User: The target is the HTH-type transcriptional regulator Xre, from Eubacteriales: MFYDVYCALCEKNGLTPSGAASKIGFNRASVTVWKNTGKAPKQELLLKIADFFGVTTDYLLTGDENKKAPTQEGERKVSDDDIKFALWGTREIDDDVLDRVKQFAKFAQENEKNK

The starting binder is an antibody Fv: VH: QVQLVQSGAEVKKPGSSVKVSCKASGYTISDYAMHWVRQAPGQGLEWIGYIFLSDGDIEYNQKFKDKATITADESTNTAYMELSSLRSEDTAVYYCARYDEGLDYWGQGTLVTVSS VL: DIQMTQSPSTLSASVGDRVTITCSASSSVKNIHWYQQKPGKAPKLLIYTTSSLESGVPARFSGSGSGTEFTLTISSLQPDDFATYYCHQDLSSPLTFGQGTKVEVK

A model of the two together, with the target as the first chain:
Amino acid sequence: MFYDVYCALCEKNGLTPSGAASKIGFNRASVTVWKNTGKAPKQELLLKIADFFGVTTDYLLTGDENKKAPTQEGERKVSDDDIKFALWGTREIDDDVLDRVKQFAKFAQENEKNK
Amino acid sequence: QVQLVQSGAEVKKPGSSVKVSCKASGYTISDYAMHWVRQAPGQGLEWIGYIFLSDGDIEYNQKFKDKATITADESTNTAYMELSSLRSEDTAVYYCARYDEGLDYWGQGTLVTVSS
Amino acid sequence: DIQMTQSPSTLSASVGDRVTITCSASSSVKNIHWYQQKPGKAPKLLIYTTSSLESGVPARFSGSGSGTEFTLTISSLQPDDFATYYCHQDLSSPLTFGQGTKVEVK
Repeated sequence: MFYDVYCALCEKNGLTPSGAASKIGFNRASVTVWKNTGKAPKQELLLKIADFFGVTTDYLLTGDENKKAPTQEGERKVSDDDIKFALWGTREIDDDVLDRVKQFAKFAQENEKNK
Repeated sequence: QVQLVQSGAEVKKPGSSVKVSCKASGYTISDYAMHWVRQAPGQGLEWIGYIFLSDGDIEYNQKFKDKATITADESTNTAYMELSSLRSEDTAVYYCARYDEGLDYWGQGTLVTVSS
Repeated sequence: DIQMTQSPSTLSASVGDRVTITCSASSSVKNIHWYQQKPGKAPKLLIYTTSSLESGVPARFSGSGSGTEFTLTISSLQPDDFATYYCHQDLSSPLTFGQGTKVEVK
């Protein structure tokens, strides 16, 4: 159950399961454990994954669309996948490339505030 | 109850080989990665590598690539590590450990002593 | 390779002391783990994912940090806590441990 929801969220965001693991900060072997055993991650990692994808932990554990984060109800979050598509016309962009763009955008904004 | 039981201490001559076993109980070894870690006398912990049977994934610390061979036998629920061309600096305690958000269960360790 | 450097290497403390051990990574890691090892025993997972206590670990232990700097804190040292502590990163191969911090009686 958890494995399927995790993989679906990764796909929606243009990430591999391992790529998302690297970005969130956990060893990718955990994804294979979830697949093999049907178990969910422990509390702290579950919270980090929920935060990363902008969803509730209940959604991650159940796949129930009614338990998804408020973004489905009135305010949409722009995913990294949406950003990749907007900037390059494809979702097949290395996370490192997007991260560098994000860092540049933050730097540019900070320089404006300091003027 | 998860338990990892390793084979007993070994005394070996330089140039020989040793195969350390790690028998798991309370879970199926193909479901989790199994790591090997060594600790030379009075020293810290050093990662050797792992095997994850279910996806056929084996990875070694480059330092040990030509020294260690990690295998597993799902039918006996047992992981193995073979050390070849033993030298005195290979004297250490060798641990197996299961990975699940950290190395959560460890074997008791196997002392391998290499002396002439 | 990401090198993990612990400080101090040895720490003398008394029961009741607040103990802080640091772990520095040579490049950024998002999370680390902490292990406790007593003489003649296998290491034991103490803290996983930087700050989460493994089951059965007393609440006096805590972990924090991010990037390159991480800490393990024992709020009030107990006799059972005299041991060697290792930090560990498992995000970049080869997986690496800190050199260890021995906490011994003053």

Where does it sit?

Expert: It covers a largely helical surface. The heavy chain lies along target Asn27 to Thr37 and reaches target Lys39 and Lys42 with acidic side chains. The light chain meets the target's Gly25 loop and Glu44 helix. Numbering is sequential along each chain, not by an antibody scheme. All structures here are computed, and every statement about binding comes from a prediction, not a measurement.

User: What do heavy-chain Tyr32→Gly and light-chain Lys30→Arg do in the first round?

Expert: Predicted affinity decreases sharply, so the starting design remains the reference, meaning the best so far. There, heavy-chain Tyr32 rests against target Val33 and Thr37, and light-chain Lys30 against target Gly25. The variant cannot be placed reliably. Losing the aromatic ring is a plausible cause, but neither replacement is tested alone.

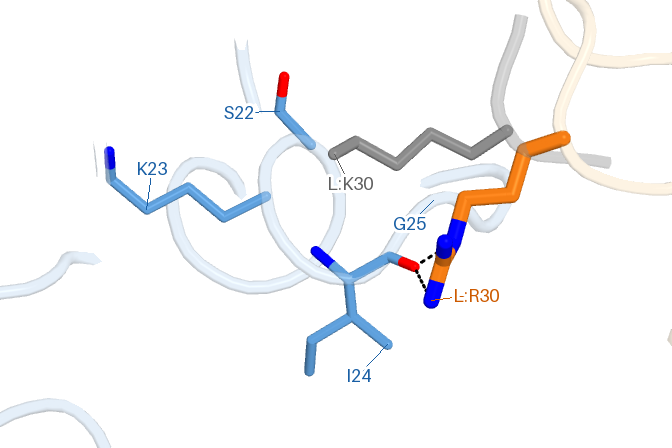
Light-chain Lys30→Arg, with the old side chain gray, the new one orange and target Ser22 to Gly25 blue. Dashes in these pictures mark polar contacts in a single prediction; the text goes by what most predictions agree on, which may be fewer bonds.

User: How about heavy-chain Asp55→Ala with light-chain Glu54→Asp?

Expert: Predicted affinity is essentially unchanged, and the reference stays. Heavy-chain position 55 only grazes target Thr32 either way. The shorter light-chain Asp54 gives up the salt bridge to target Lys42, while heavy-chain Asp100 gains a backbone hydrogen bond to that lysine, perhaps compensating.

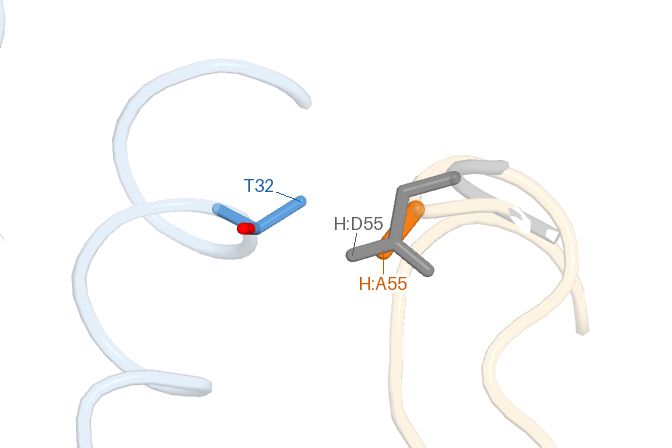
Heavy-chain Asp55→Ala beside target Thr32, with the old binder laid onto the new pose.

User: And heavy-chain Glu101→Val?

Expert: This replacement decreases predicted affinity and is dropped. The CDR-H3 glutamate lies against target Pro41, Lys42 and Leu45 and hydrogen-bonds to the Lys42 backbone. Valine keeps only Leu45, and the salt bridge from heavy-chain Asp100 to target Lys39 also goes. New contacts elsewhere, with target Ser30 and Glu44, apparently cannot make up for glutamate's reach and polar tip.

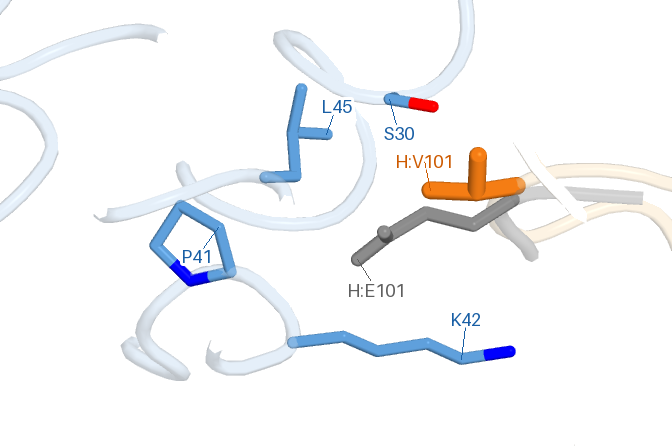
Heavy-chain Glu101→Val with target Ser30, Pro41, Lys42 and Leu45.

User: What happens with heavy-chain Asp100→Phe and light-chain Lys30→Asn?

Expert: Predicted affinity decreases, leaving the reference in place. Phenylalanine touches target Val33, Trp34 and Lys42 but forfeits the salt bridge to Lys39, and heavy-chain Tyr99 loses target Ala29. Light-chain Asn30 still meets target Gly25. The charge pair may be worth more than added hydrophobic contact, though the two replacements cannot be separated.

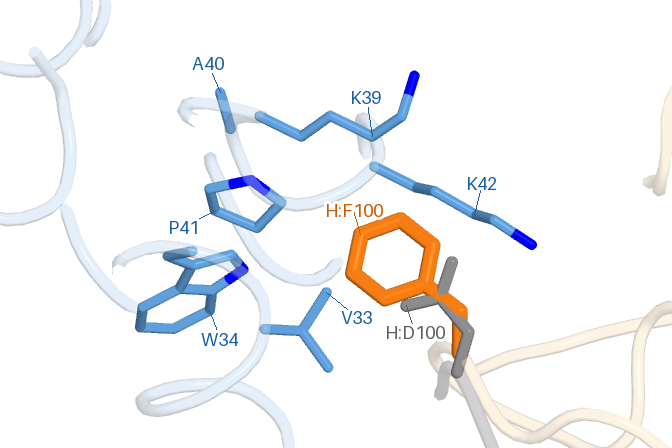
Heavy-chain Asp100→Phe among target Val33, Trp34, Lys39 and Lys42.

User: What about heavy-chain Tyr99→Thr?

Expert: Predicted affinity holds about level, so the reference keeps tyrosine. Its ring lies against target Asn27 and Ala29, whereas threonine merely brushes target Val33. This suggests the ring contributes little overall.

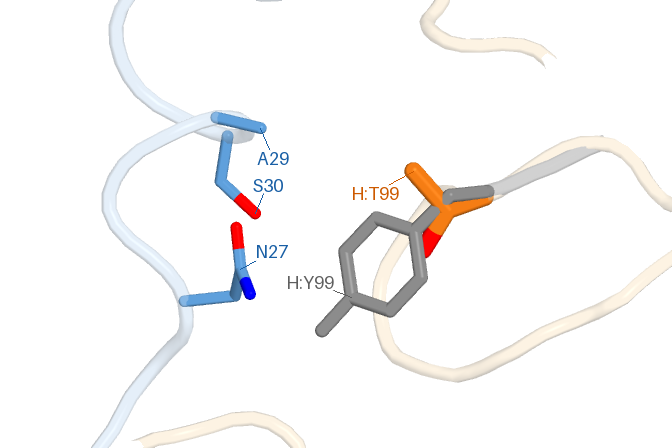
Heavy-chain Tyr99→Thr near target Asn27, Ala29 and Ser30.

User: How does the round with heavy-chain Asp31→Ser and light-chain Leu91→Thr go?

Expert: There is a large decrease in predicted affinity, and neither is kept. Heavy-chain Asp31 sits against target Asn36 and Thr37, with a backbone hydrogen bond to Asn36; serine hardly reaches them. Light-chain Leu91 covers target Gly25 and Phe26, while threonine makes no lasting contact. Loosening both patches probably outweighs a new hydrogen bond from light-chain Asn31 to target Lys48.

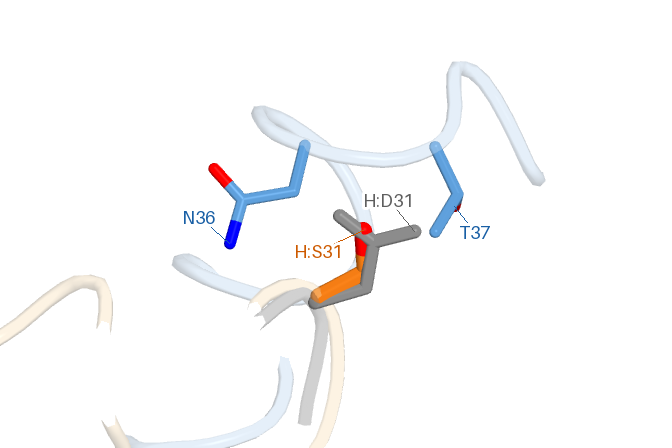
Heavy-chain Asp31→Ser beside target Asn36 and Thr37.

User: And heavy-chain Tyr99→Arg?

Expert: Predicted affinity decreases, so the reference stands. Arginine retains the contact with target Asn27, loses Ala29 and hydrogen-bonds to target Ser30. Since threonine is tolerated, the missing ring is an unlikely explanation. A long, positive side chain may be costly to bury against this lysine-rich site.

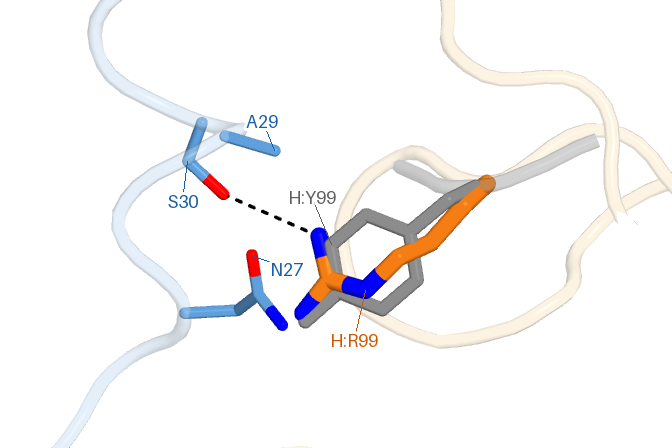
Heavy-chain Tyr99→Arg near target Asn27, Ala29 and Ser30.

User: What do heavy-chain Gly56→Asp and Tyr99→Leu do together?

Expert: They increase predicted affinity, and this variant becomes the reference. Leucine keeps tyrosine's contact with target Asn27 without adding charge. Heavy-chain position 56 has no stable target contact before or after, but its neighbor Asp55 now settles against target Thr32. Either a better fit by leucine or a shift in CDR-H2 could be responsible.

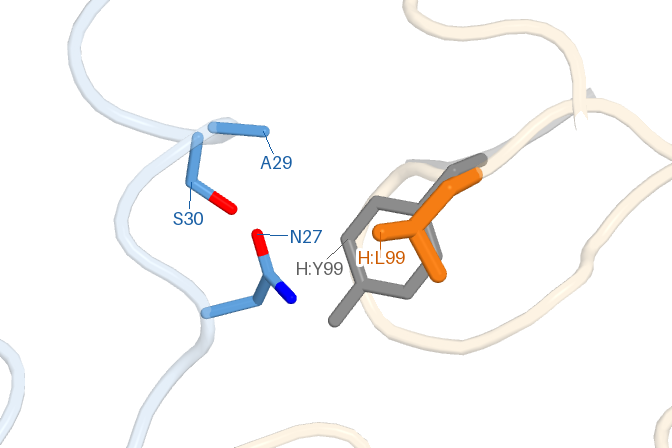
Heavy-chain Tyr99→Leu near target Asn27, Ala29 and Ser30.

User: How about heavy-chain Asp55→Asn with light-chain Asp90→Asn?

Expert: Predicted affinity decreases steeply, and both are discarded. In the reference, heavy-chain Asp55 hydrogen-bonds to target Thr32, and light-chain Asp90 touches target Asn27 and makes a backbone hydrogen bond to it. The variant has no dependable pose. Asparagine roughly preserves shape while removing charge, so at least one of these charges may matter.

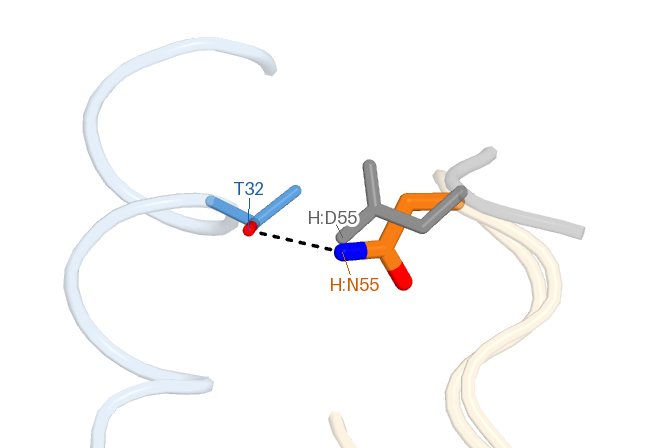
Heavy-chain Asp55→Asn beside target Thr32.

User: What comes of light-chain Lys30→Arg and Asp90→Ser?

Expert: A large decrease in predicted affinity, with the reference retained. The antibody adopts a different pose. Its residue 30 leaves target Lys23 and Gly25 for Tyr3, a salt bridge with Asp4 and a hydrogen bond to the Lys35 backbone. Its residue 90 moves from target Asn27 to Asn36 and Thr37. These contacts seem a poor exchange for the original arrangement.

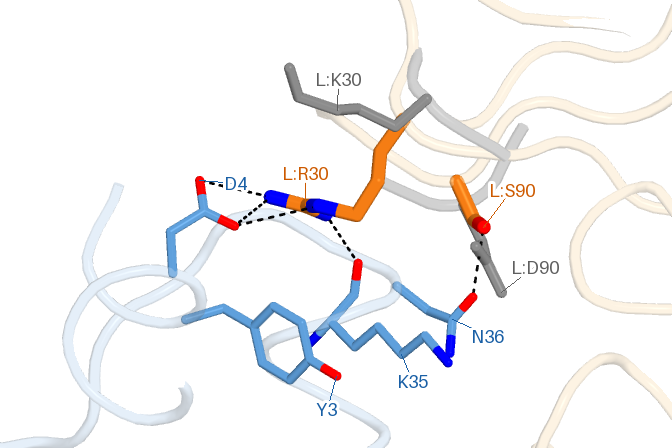
Light-chain Lys30→Arg and Asp90→Ser with target Tyr3, Asp4, Lys35 and Asn36, the old binder laid onto the new pose.

User: And light-chain Tyr48→Asp with Ser52→Lys?

Expert: The pair greatly decreases predicted affinity and is not carried forward. Light-chain Tyr48, a framework residue, leans on target Lys42, while light-chain Ser52 skims target Glu44. Both replacements look complementary in charge, yet no trustworthy pose emerges. Losing the ring's support for the lysine is one possible reason.

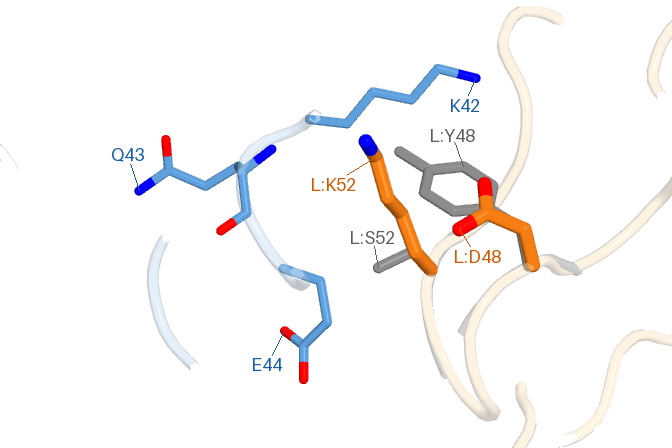
Light-chain Tyr48→Asp and Ser52→Lys by target Lys42, Gln43 and Glu44, with the variant laid onto the reference pose.

User: What does heavy-chain Ser54→Gln do?

Expert: Predicted affinity decreases, so serine stays. Its hydroxyl hydrogen-bonds to target Asn36, which glutamine only touches, and heavy-chain Asp55 loses its packing against target Thr32. The longer side chain probably fits this part of CDR-H2 less well.

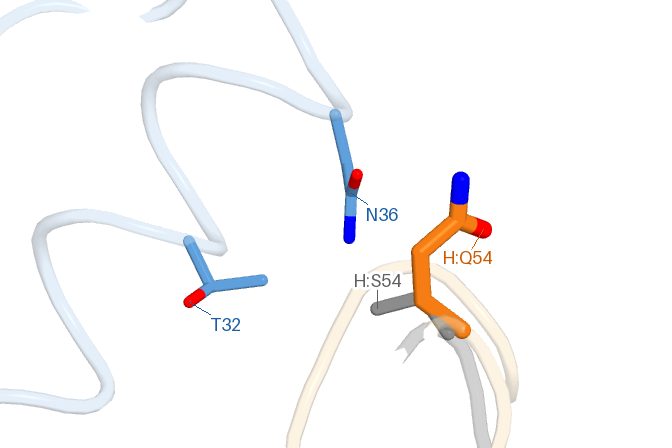
Heavy-chain Ser54→Gln with target Thr32 and Asn36.

User: What about light-chain Leu91→Phe?

Expert: Predicted affinity decreases sharply, and the reference is unchanged. This CDR-L3 leucine nestles against target Ser22, Gly25 and Phe26, but phenylalanine meets only Gly25. Both are hydrophobic, which points to shape: a broad, rigid ring may not follow the target loop.

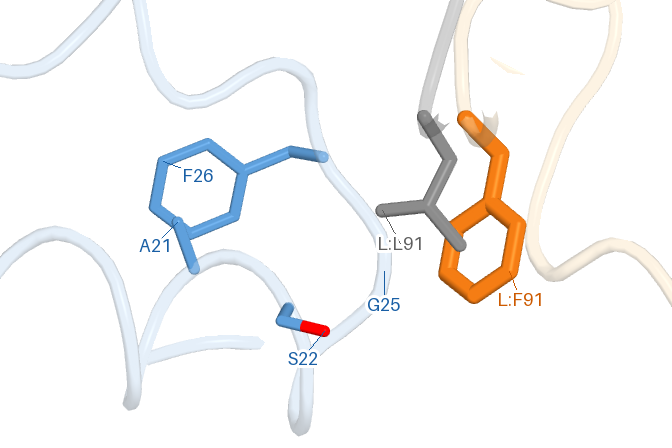
Light-chain Leu91→Phe by target Ala21, Ser22, Gly25 and Phe26.

User: How does the round with heavy-chain Ser30→Thr and light-chain Leu91→Ile go?

Expert: Predicted affinity increases, and both enter the reference. Heavy-chain Thr30 makes a backbone hydrogen bond to target Asn36, which serine scarcely reaches, and heavy-chain Tyr32 gains a hydrogen bond to target Lys39. Isoleucine gives up target Ser22 but keeps Gly25 and Phe26. CDR-H1 may be better seated, though neither replacement can take sole credit.

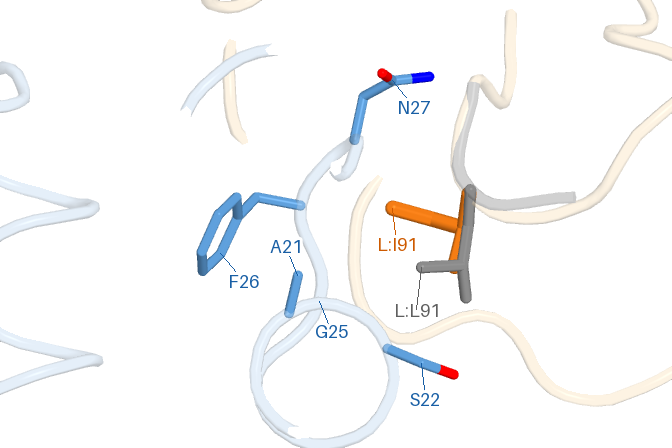
Light-chain Leu91→Ile by target Ser22, Gly25, Phe26 and Asn27.

User: And light-chain Ser52→Gly?

Expert: It increases predicted affinity and joins the reference. This CDR-L2 position only grazes target Glu44 with either residue. However, light-chain Tyr48 gains hydrogen bonds to the backbone of target Gln43 and Glu44, and light-chain Asn31 gains one to that of target Ile24. Heavy-chain Tyr32 and Tyr50 lose their bonds to target Lys39 and Arg28, respectively, and light-chain Asp90 loses its packing against target Asn27. Glycine's small size or flexibility may let the light chain settle differently.

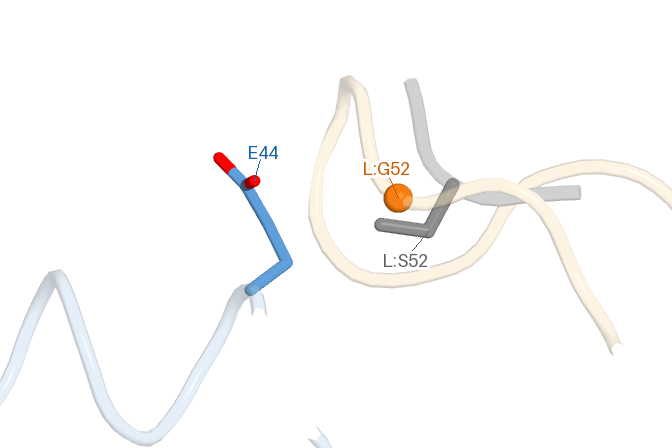
Light-chain Ser52→Gly beside target Glu44.

User: Which design is best overall?

Expert: The current reference, whose predicted affinity is far above the start and whose interface is confidently modelled. It carries heavy-chain Ser30→Thr, Gly56→Asp and Tyr99→Leu, plus light-chain Ser52→Gly and Leu91→Ile.

Its sequence is: VH: QVQLVQSGAEVKKPGSSVKVSCKASGYTITDYAMHWVRQAPGQGLEWIGYIFLSDDDIEYNQKFKDKATITADESTNTAYMELSSLRSEDTAVYYCARLDEGLDYWGQGTLVTVSS VL: DIQMTQSPSTLSASVGDRVTITCSASSSVKNIHWYQQKPGKAPKLLIYTTSGLESGVPARFSGSGSGTEFTLTISSLQPDDFATYYCHQDISSPLTFGQGTKVEVK

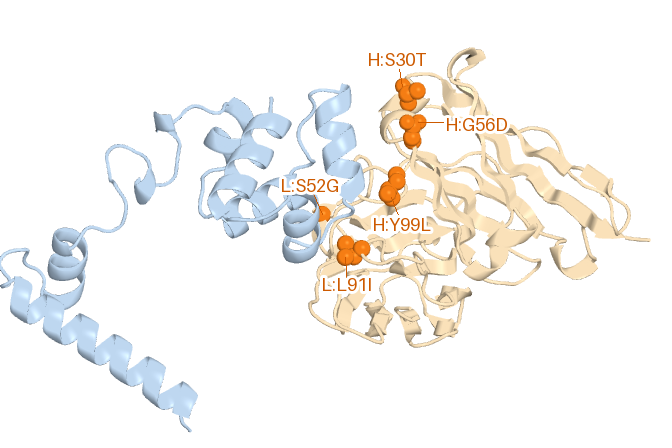
The whole final complex, with the target pale blue, the binder pale orange and side chains that differ from the start as orange spheres.

User: What does this target want from a binder?

Expert: The predictions favor acidic residues facing its basic ones: heavy-chain Asp57 at target Arg28, heavy-chain Asp100 at target Lys39, and heavy-chain Glu101 and light-chain Glu54 around target Lys42. Aromatics supply packing, with heavy-chain Tyr32 and Phe52 around target Val33 and light-chain Tyr48 on target Lys42. Heavy-chain Asp31 and the short, polar Ser54 hold target Asn36, while light-chain Asp90 holds target Asn27.

They also favor a branched aliphatic residue at light-chain 91 against target Gly25 and Phe26, an uncharged residue at heavy-chain 99, and glycine at light-chain 52. They disfavor heavy-chain Gln54, Arg99 and Val101, and light-chain Phe91. Replacing heavy-chain Asp31, Tyr32 or Asp100, or light-chain Tyr48 or Asp90, also looks risky, though that evidence comes only from paired replacements.